# Reading an antibody interface with a C2H2-type domain-containing protein

The target, a C2H2-type domain-containing protein: MKKVFCNLFGHHFSISKKVTQHIKEYKCIHCGKQVTTDVNGNLSTLTSELKDINATLEDIYQRRHRAEQQVA

The starting antibody Fv: VH: QVQLVQSGAEVKKPGASVKVSCKASGYTSTYYFAHWVRQAPGQGLEWMGETLYFSPMITYNEKFKGKATMTRDTSTSTAYMELSSLRSEDTAVYYCTIEDLKIGTLLYWGQGTLVTVSS VL: DIVMTQTPLSLSVTPGQPASISCRSSQSLLEEDDSNGVEWYLQKPGQSPKLLIYKTSNRASGVPDRFSGSGSGTDFTLKISRVEAEDVGVYYCFQNNYYPFTFGQGTKLEIK

The predicted pose of the binder on its target:
């Protein structure tokens, strides 16, 4: 039902997760299709492999950027 | 199986610049950090900076900002580091190394590139 | 910057004897649930560095079980239970928890 709508009118992606400053996950508000930022800055399907990679990268990113607080 | 092949040794005069390349082969993932590590003759290892291969994220060690410029070519799986305004103190072996996101360590190292700066 | 201080800076060991290398960080490297600790690298003469230990105590693939790592907070140790001739080189501890990432000064291990 909502897949047919997105096939006709395109997807409306909203951010579902901020992995890093540049890498995000998105979900279509109509059909629920999930995509993520690829190496070229475009959106591609959020596969289970990419989900695992993004989770790992999110953990690394948060750890390394904790030291950027102005007040230690 | 994974190999990082760096460009050959360079001899430069003070004030010149040099660009060192690092090509990954046998490594098909784009999900890695490329790091550069310096070793002056008879000295220890010194981390210079990192680039996230699949995103325009670069973090320099502040000590090397203005000296080093790190870039990558995603089409050829090649990382580059350019050193500008070379001085004799820049004489060192420069290593590239890959941090795989799953392991989170500097697992794969290039053979090193000797840059010699002499008048 | 986090200073990683290794002791000793040089070590001469009779084959078959144990060796111990200390690494002290100027700040705690242990965060709540996000513990990376330290890594240990060996640079054999004329070679690139090679990973020995990651996350303080995990041996990398192919590393003999005579190598062990331990520690927490600011104090970390690499131990070799029985030194062999192939263990000659310079050992570095390394932290990648906080920018800039830093190595210790290195500990040169020689055979007596």
């Amino acid at each position: 039902m909502k897949k047919v709508f997105c096939n006709l009118f395109g997807h409306h992606f909203s951010i579902s997760k901020k992995v890093t400053q540049h890498i995000k996950e998105y979900k279509c508000i109509h059909c629920g299709k999930q995509v993520t930022t690829d190496v070229n800055g475009n959106l591609s399907t959020l596969t289970s492999e990419l989900k695992d990679i993004n989770a790992t990268l999110e953990d690394i990113y948060q750890r390394r950027h904790r030291a950027e607080q102005q007040v230690a | 199986q994974v190999q990082l092949v760096q460009s050959g040794a360079e001899v430069k005069k003070p004030g010149a610049s040099v660009k060192v390349s690092c090509k990954a082969s046998g490594y098909t993932s784009t999900y890695y950090f490329a790091h550069w590590v310096r070793q002056a003759p008879g000295q220890g290892l010194e981390w210079m900076g990192e680039t996230l291969y699949f995103s325009p994220m670069i973090t320099y060690n502040e000590k090397f900002k203005g000296k080093a410029t790190m870039t990558r070519d995603t089409s050829t799986s090649t990382a580059y580091m350019e050193l500008s305004s070379l001085r004799s103190e820049d004489t060192a072996v420069y290593y590239c190394t890959i941090e795989d996101l799953k392991i989170g360590t500097l697992l794969y190292w290039g053979q090193g590139t000797l840059v010699t700066v002499s008048s | 910057d986090i200073v990683m201080t290794q002791t000793p800076l040089s070590l001469s060991v009779t084959p078959g004897q144990p060796a111990s290398i200390s690494c002290r960080s100027s700040q705690s490297l242990l965060e709540e649930d996000d513990s990376n600790g330290v890594e240990w690298y060996l640079q054999k003469p004329g070679q690139s560095p090679k990973l020995l230990i990651y996350k303080t105590s995990n041996r990398a693939s192919g590393v003999p079980d005579r190598f062990s790592g331990s520690g927490s907070g600011t104090d970390f140790t690499l131990k070799i239970s029985r030194v062999e001739a192939e263990d000659v080189g310079v050992y570095y501890c390394f932290q990648n928890n906080y920018y800039p990432f830093t190595f210790g000064q290195g500990t040169k291990l020689e055979i007596k």

The site combines a helical stretch of the target with loops carrying His22, Ile23 and Val39. The heavy chain meets these loops and the helical Leu50, Ile53, Leu57, Ile60 and Tyr61. Further along, the light chain meets Arg63, Arg64 and Arg66, while heavy Glu50 and Glu99 form salt bridges with Arg64.

Antibody residues are labelled heavy or light and numbered sequentially along each chain. Each mutant is compared with the parent sequence, the best design so far. All structures and outcomes here are computed, so real binding may differ.

## 1. Heavy 33 and light 99

What follows from changing heavy Phe33 to Leu and light Tyr99 to Thr, when the first lies against target Leu57 and Ile60 and the second against Arg64?

The mutant ranks lower, and its placement on the target is uncertain. Both changes remove a broad ring, so lost packing is plausible at either position.

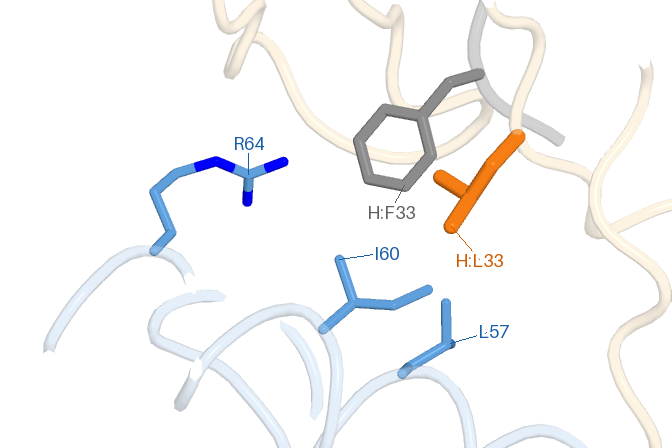
Heavy Phe33 to Leu near target Leu57, Ile60 and Arg64, with the old side chain gray, the new one orange and target residues blue. Dashes in these pictures mark polar contacts in a single prediction; the discussion ignores those that don't recur across predictions.

## 2. Light 97 and 99

Light Asn97 only grazes target Arg63 and Arg64, while light Tyr99 rests against Arg64. How do Asn97 to Glu and Tyr99 to Gln fare?

The predicted effect is negative, with no reliable bound arrangement. An acid near arginines looks attractive, but may not compensate for losing the tyrosine ring.

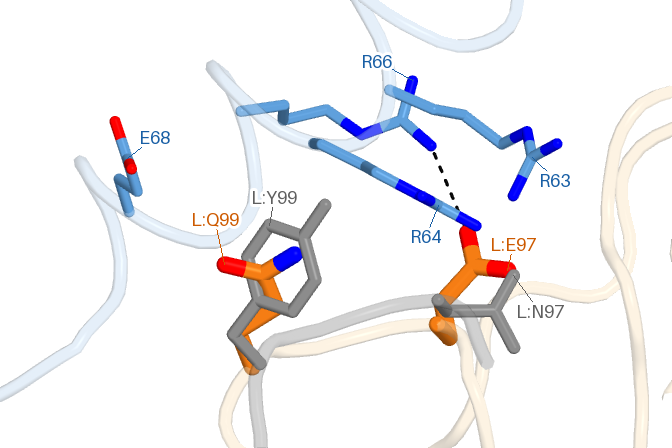
Light Asn97 to Glu and Tyr99 to Gln beside target Arg63, Arg64 and Arg66.

## 3. Heavy 33 and light 99

What about heavy Phe33 to Lys, at target Leu57 and Ile60, with light Tyr99 to Asn, at Arg64?

This mutant is far inferior by the score and cannot be placed with confidence. Lysine brings charge to a greasy surface near an arginine, and asparagine offers little packing area; either could be costly.

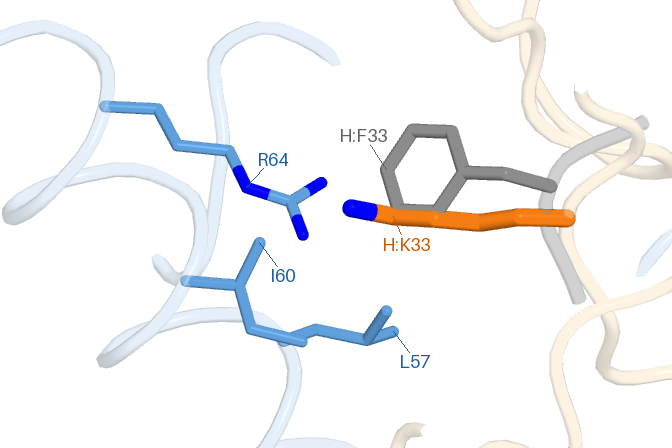
Heavy Phe33 to Lys by target Leu57, Ile60 and Arg64.

## 4. Heavy 101 and light 34

Heavy Leu101 touches target Leu57, and light Asp34 forms salt bridges with Arg63 and Arg66. What do Leu101 to Arg and Asp34 to Glu do?

Together they are predicted to weaken binding, and the docking becomes doubtful. Arginine may suit the hydrophobic patch poorly, or the longer acid may misalign the salt bridges.

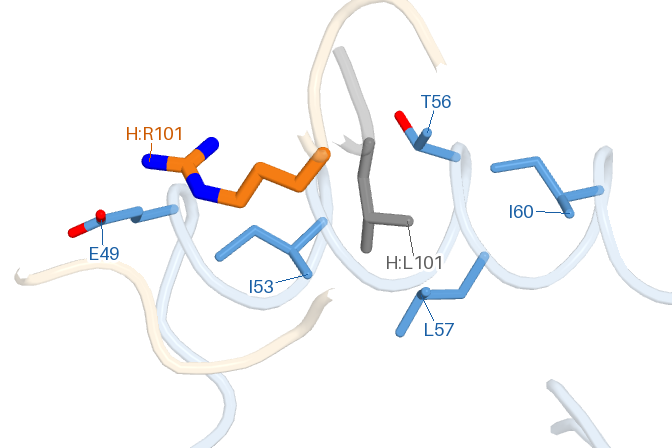
Heavy Leu101 to Arg among target Ile53, Thr56, Leu57 and Ile60.

## 5. Heavy 101

And if the only change is heavy Leu101 to Val, at that same contact with target Leu57?

The mutant ranks higher and becomes the parent sequence. Valine keeps Leu57 and also touches Thr56, suggesting that a compact, branched hydrophobe fits this part of the helix more closely.

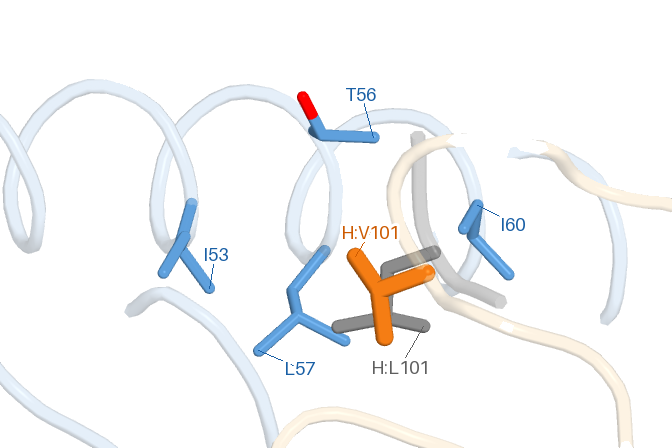
Heavy Leu101 to Val next to target Thr56 and Leu57.

## 6. Heavy 101 and light 96

Heavy Val101 sits against target Thr56 and Leu57, and light Asn96 makes a backbone hydrogen bond to Arg63. Where do Val101 to Thr and Asn96 to Asp lead?

The predicted effect is strongly negative, and no dependable complex emerges. Both changes roughly preserve shape, which points to chemistry: a hydroxyl against leucine, a new charge at light 96, or both.

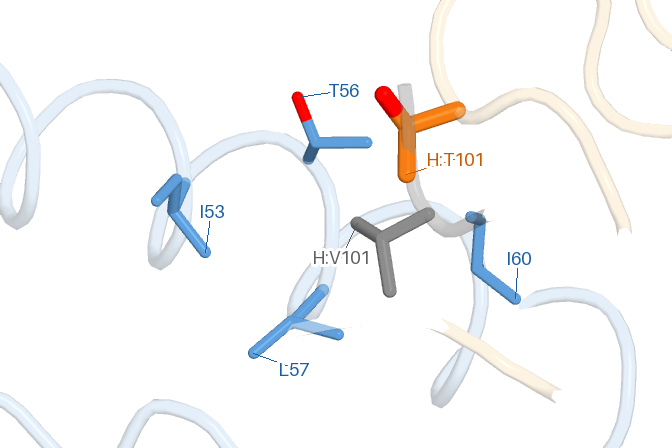
Heavy Val101 to Thr next to target Thr56 and Leu57.

## 7. Light 30

Light Leu30 just brushes target Arg66. Does Leu30 to Asp matter?

The ranking hardly moves, so the parent sequence stays. The aspartate finds no lasting partner. Light Glu32 and Asp34 gain contacts with the arginines while light Tyr98 loses its hydrogen bond to Arg66, and these shifts may cancel.

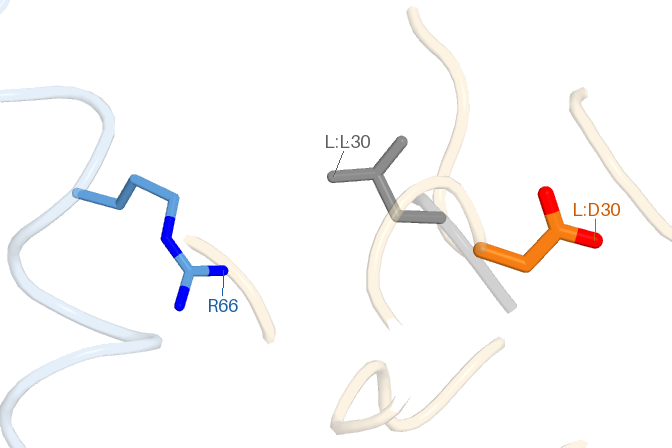
Light Leu30 to Asp near target Arg66.

## 8. Heavy 30 and light 98

Heavy Thr30 has no regular target contact, whereas light Tyr98 now leans on target Arg66 and hydrogen-bonds to it. What comes of Thr30 to Val and Tyr98 to Arg?

The pair is superior by the score, and both changes are carried forward. Neither new side chain consistently touches the target, so the contacts leave this gain unexplained.

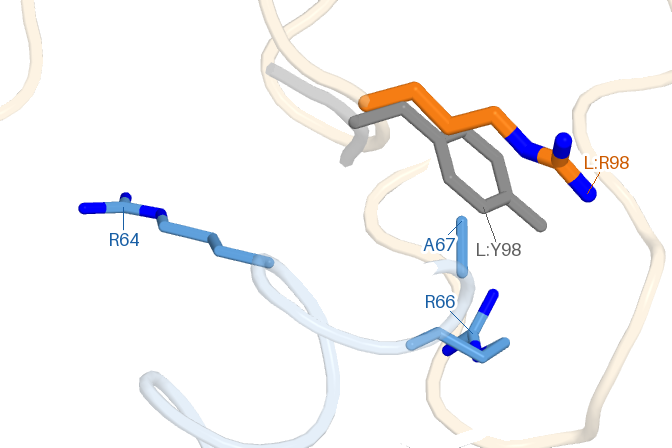
Light Tyr98 to Arg near target Arg64, Arg66 and Ala67.

## 9. Heavy 54 and 57

Heavy Phe54 contacts target Ile23 and Val39, and heavy Met57 contacts Tyr61. How does the design respond to Phe54 to Val and Met57 to Glu?

These changes are predicted to strengthen binding and enter the parent sequence. Valine keeps both hydrophobic partners. Glutamate leaves Tyr61 for the target loop, hydrogen-bonding to Thr20, His22 and the backbone of Gln21 and His22. That network is a plausible reason, though neither change is tested alone.

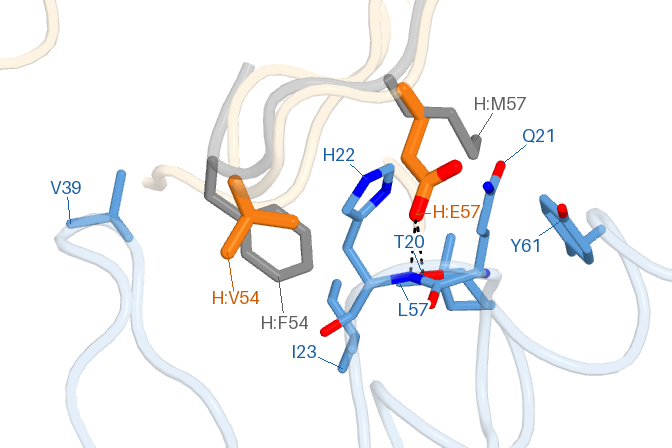
Heavy Met57 to Glu and Phe54 to Val with target Thr20, Gln21, His22, Ile23, Val39 and Tyr61.

## 10. Heavy 102 and light 33

Heavy Lys102 lies along target Ile53, and light Asp33 makes glancing contact with Arg63 and Arg66. What happens with Lys102 to Trp and Asp33 to Trp?

The mutant ranks lower. Heavy Trp102 adds Thr56 and heavy Val101 reaches Ile60, but light Trp33 stays peripheral. Meanwhile heavy Tyr31 loses Leu50, heavy Phe33 loses Leu57 and heavy Val54 loses Ile23, so the bulk may be shifting the wider interface.

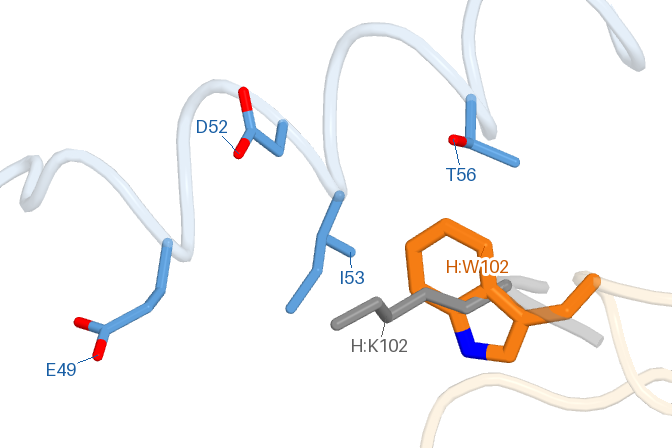
Heavy Lys102 to Trp beside target Ile53 and Thr56.

## 11. Light 96

Light Asn96 bonds through the backbone to target Arg63. What is the effect of Asn96 to His?

The predicted effect is about neutral, and the change is set aside. Histidine hydrogen-bonds to Arg64 instead, apparently an even trade, while light Arg98 comes close to the similarly charged Arg66.

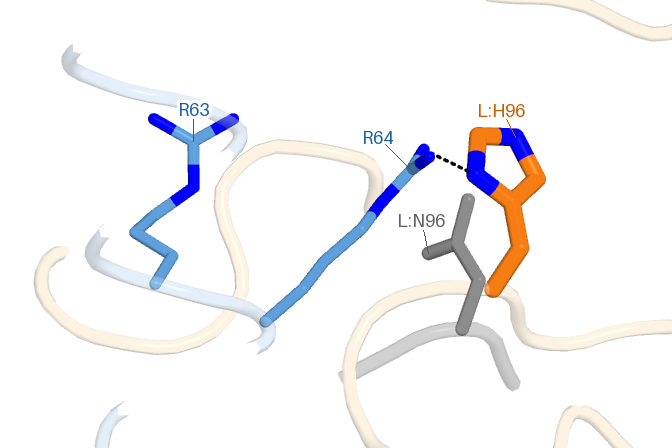
Light Asn96 to His by target Arg63 and Arg64.

## 12. Heavy 33 and 99

Heavy Phe33 covers target Leu57 and Ile60, and heavy Glu99 pairs with Arg64. How do Phe33 to His and Glu99 to Phe compare?

They rank far lower, leaving the binding geometry unresolved. One removes a salt-bridging acid and the other puts a smaller, polar ring on hydrophobic residues; their shares cannot be separated.

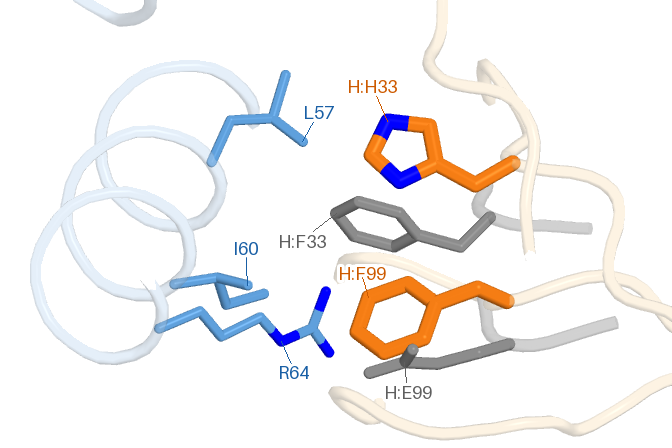
Heavy Glu99 to Phe and Phe33 to His facing target Leu57, Ile60 and Arg64.

## 13. Heavy 33

With target Arg64 nearby, what does heavy Phe33 to Asp do by itself at the contact with Leu57 and Ile60?

It is predicted to weaken binding greatly, and the antibody has no convincing placement. This single change shows that the position matters, probably because a short acid cannot cover a hydrophobic surface and is costly to bury.

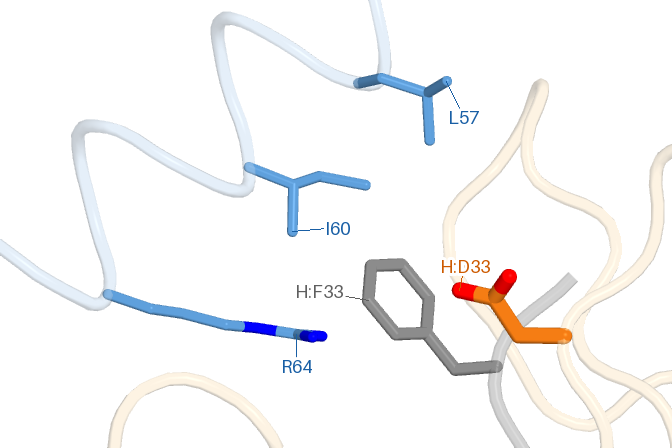
Heavy Phe33 to Asp facing target Leu57, Ile60 and Arg64.

## 14. Heavy 33 and light 96

Heavy Phe33 still meets target Leu57 and Ile60, and light Asn96 still bonds to Arg63. What results from Phe33 to Tyr with Asn96 to His?

The predicted effect is positive, and both join the parent sequence. Tyrosine retains Ile60 but not Leu57, and histidine only skims Arg64. Elsewhere, heavy Arg72 gains a hydrogen bond to the Val39 backbone and light Arg98 touches Arg66 despite their like charges, while heavy Pro56 and Glu57 each loosen their contact with His22.

Since the histidine alone made little difference, the tyrosine is the likelier contributor, perhaps by keeping a large ring while resettling the interface. The two could also act together.

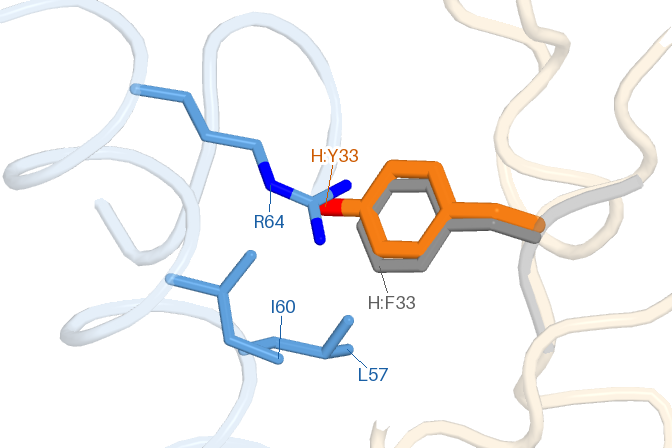
Heavy Phe33 to Tyr against target Leu57, Ile60 and Arg64.

## 15. Heavy 52 and 59

Heavy Leu52 presses against target Leu57, and heavy Thr59 sits at the fringe of His65. How do Leu52 to Phe and Thr59 to His turn out?

The mutant is much inferior by the score, with no trustworthy docked structure. Both side chains grow, so crowding is possible at either position.

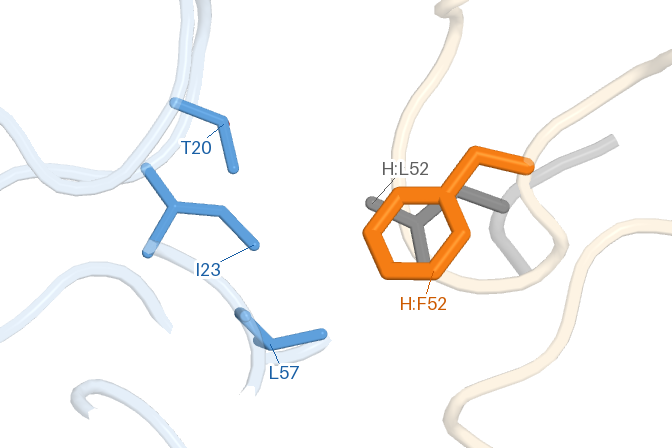
Heavy Leu52 to Phe near target Thr20, Ile23 and Leu57.

## What this target wants

The best design is mutant 14: VH: QVQLVQSGAEVKKPGASVKVSCKASGYTSVYYYAHWVRQAPGQGLEWMGETLYVSPEITYNEKFKGKATMTRDTSTSTAYMELSSLRSEDTAVYYCTIEDVKIGTLLYWGQGTLVTVSS VL: DIVMTQTPLSLSVTPGQPASISCRSSQSLLEEDDSNGVEWYLQKPGQSPKLLIYKTSNRASGVPDRFSGSGSGTDFTLKISRVEAEDVGVYYCFQHNRYPFTFGQGTKLEIK

It carries heavy Val30, Tyr33, Val54, Glu57 and Val101 with light His96 and Arg98. It ranks far higher than the start, and its interface is predicted with confidence.

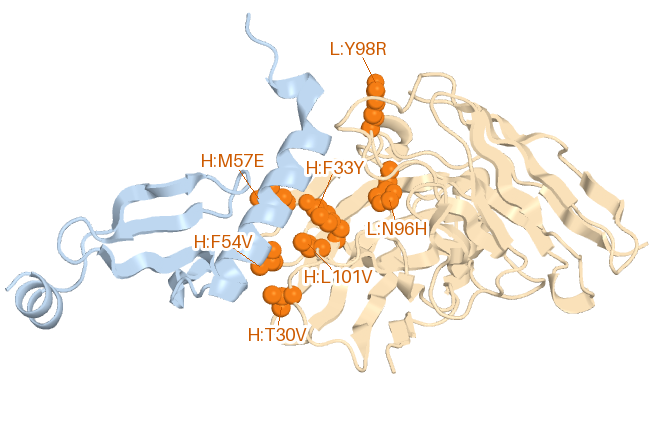
The final complex, with the target pale blue, the binder pale orange and side chains that differ from the start as orange spheres.

Along the target's hydrophobic helix, the predictions favor a large aromatic ring at heavy 33 against Ile60 and a compact valine at heavy 101 against Thr56 and Leu57. Heavy Tyr31, Leu52 and Lys102 complete the cover of Leu50, Ile53 and Leu57.

At the target loops, they favor a small hydrophobe at heavy 54 for Ile23 and Val39, together with glutamate at heavy 57 to hydrogen-bond with Thr20, Gln21 and His22.

Around the target arginines, the best model keeps heavy Glu50 and Glu99 paired with Arg64, light Asp34 paired with Arg66, and light Tyr99 and Phe101 lying against Arg64. Simply adding acids nearby brings no predicted gain.

The clearest thing to avoid is an acid at heavy 33. On the weaker evidence of paired changes, the predictions also discourage other small or charged residues there, polar residues at heavy 101, loss of heavy Glu99 or the light Tyr99 ring, and extra bulk at heavy 52 or 102.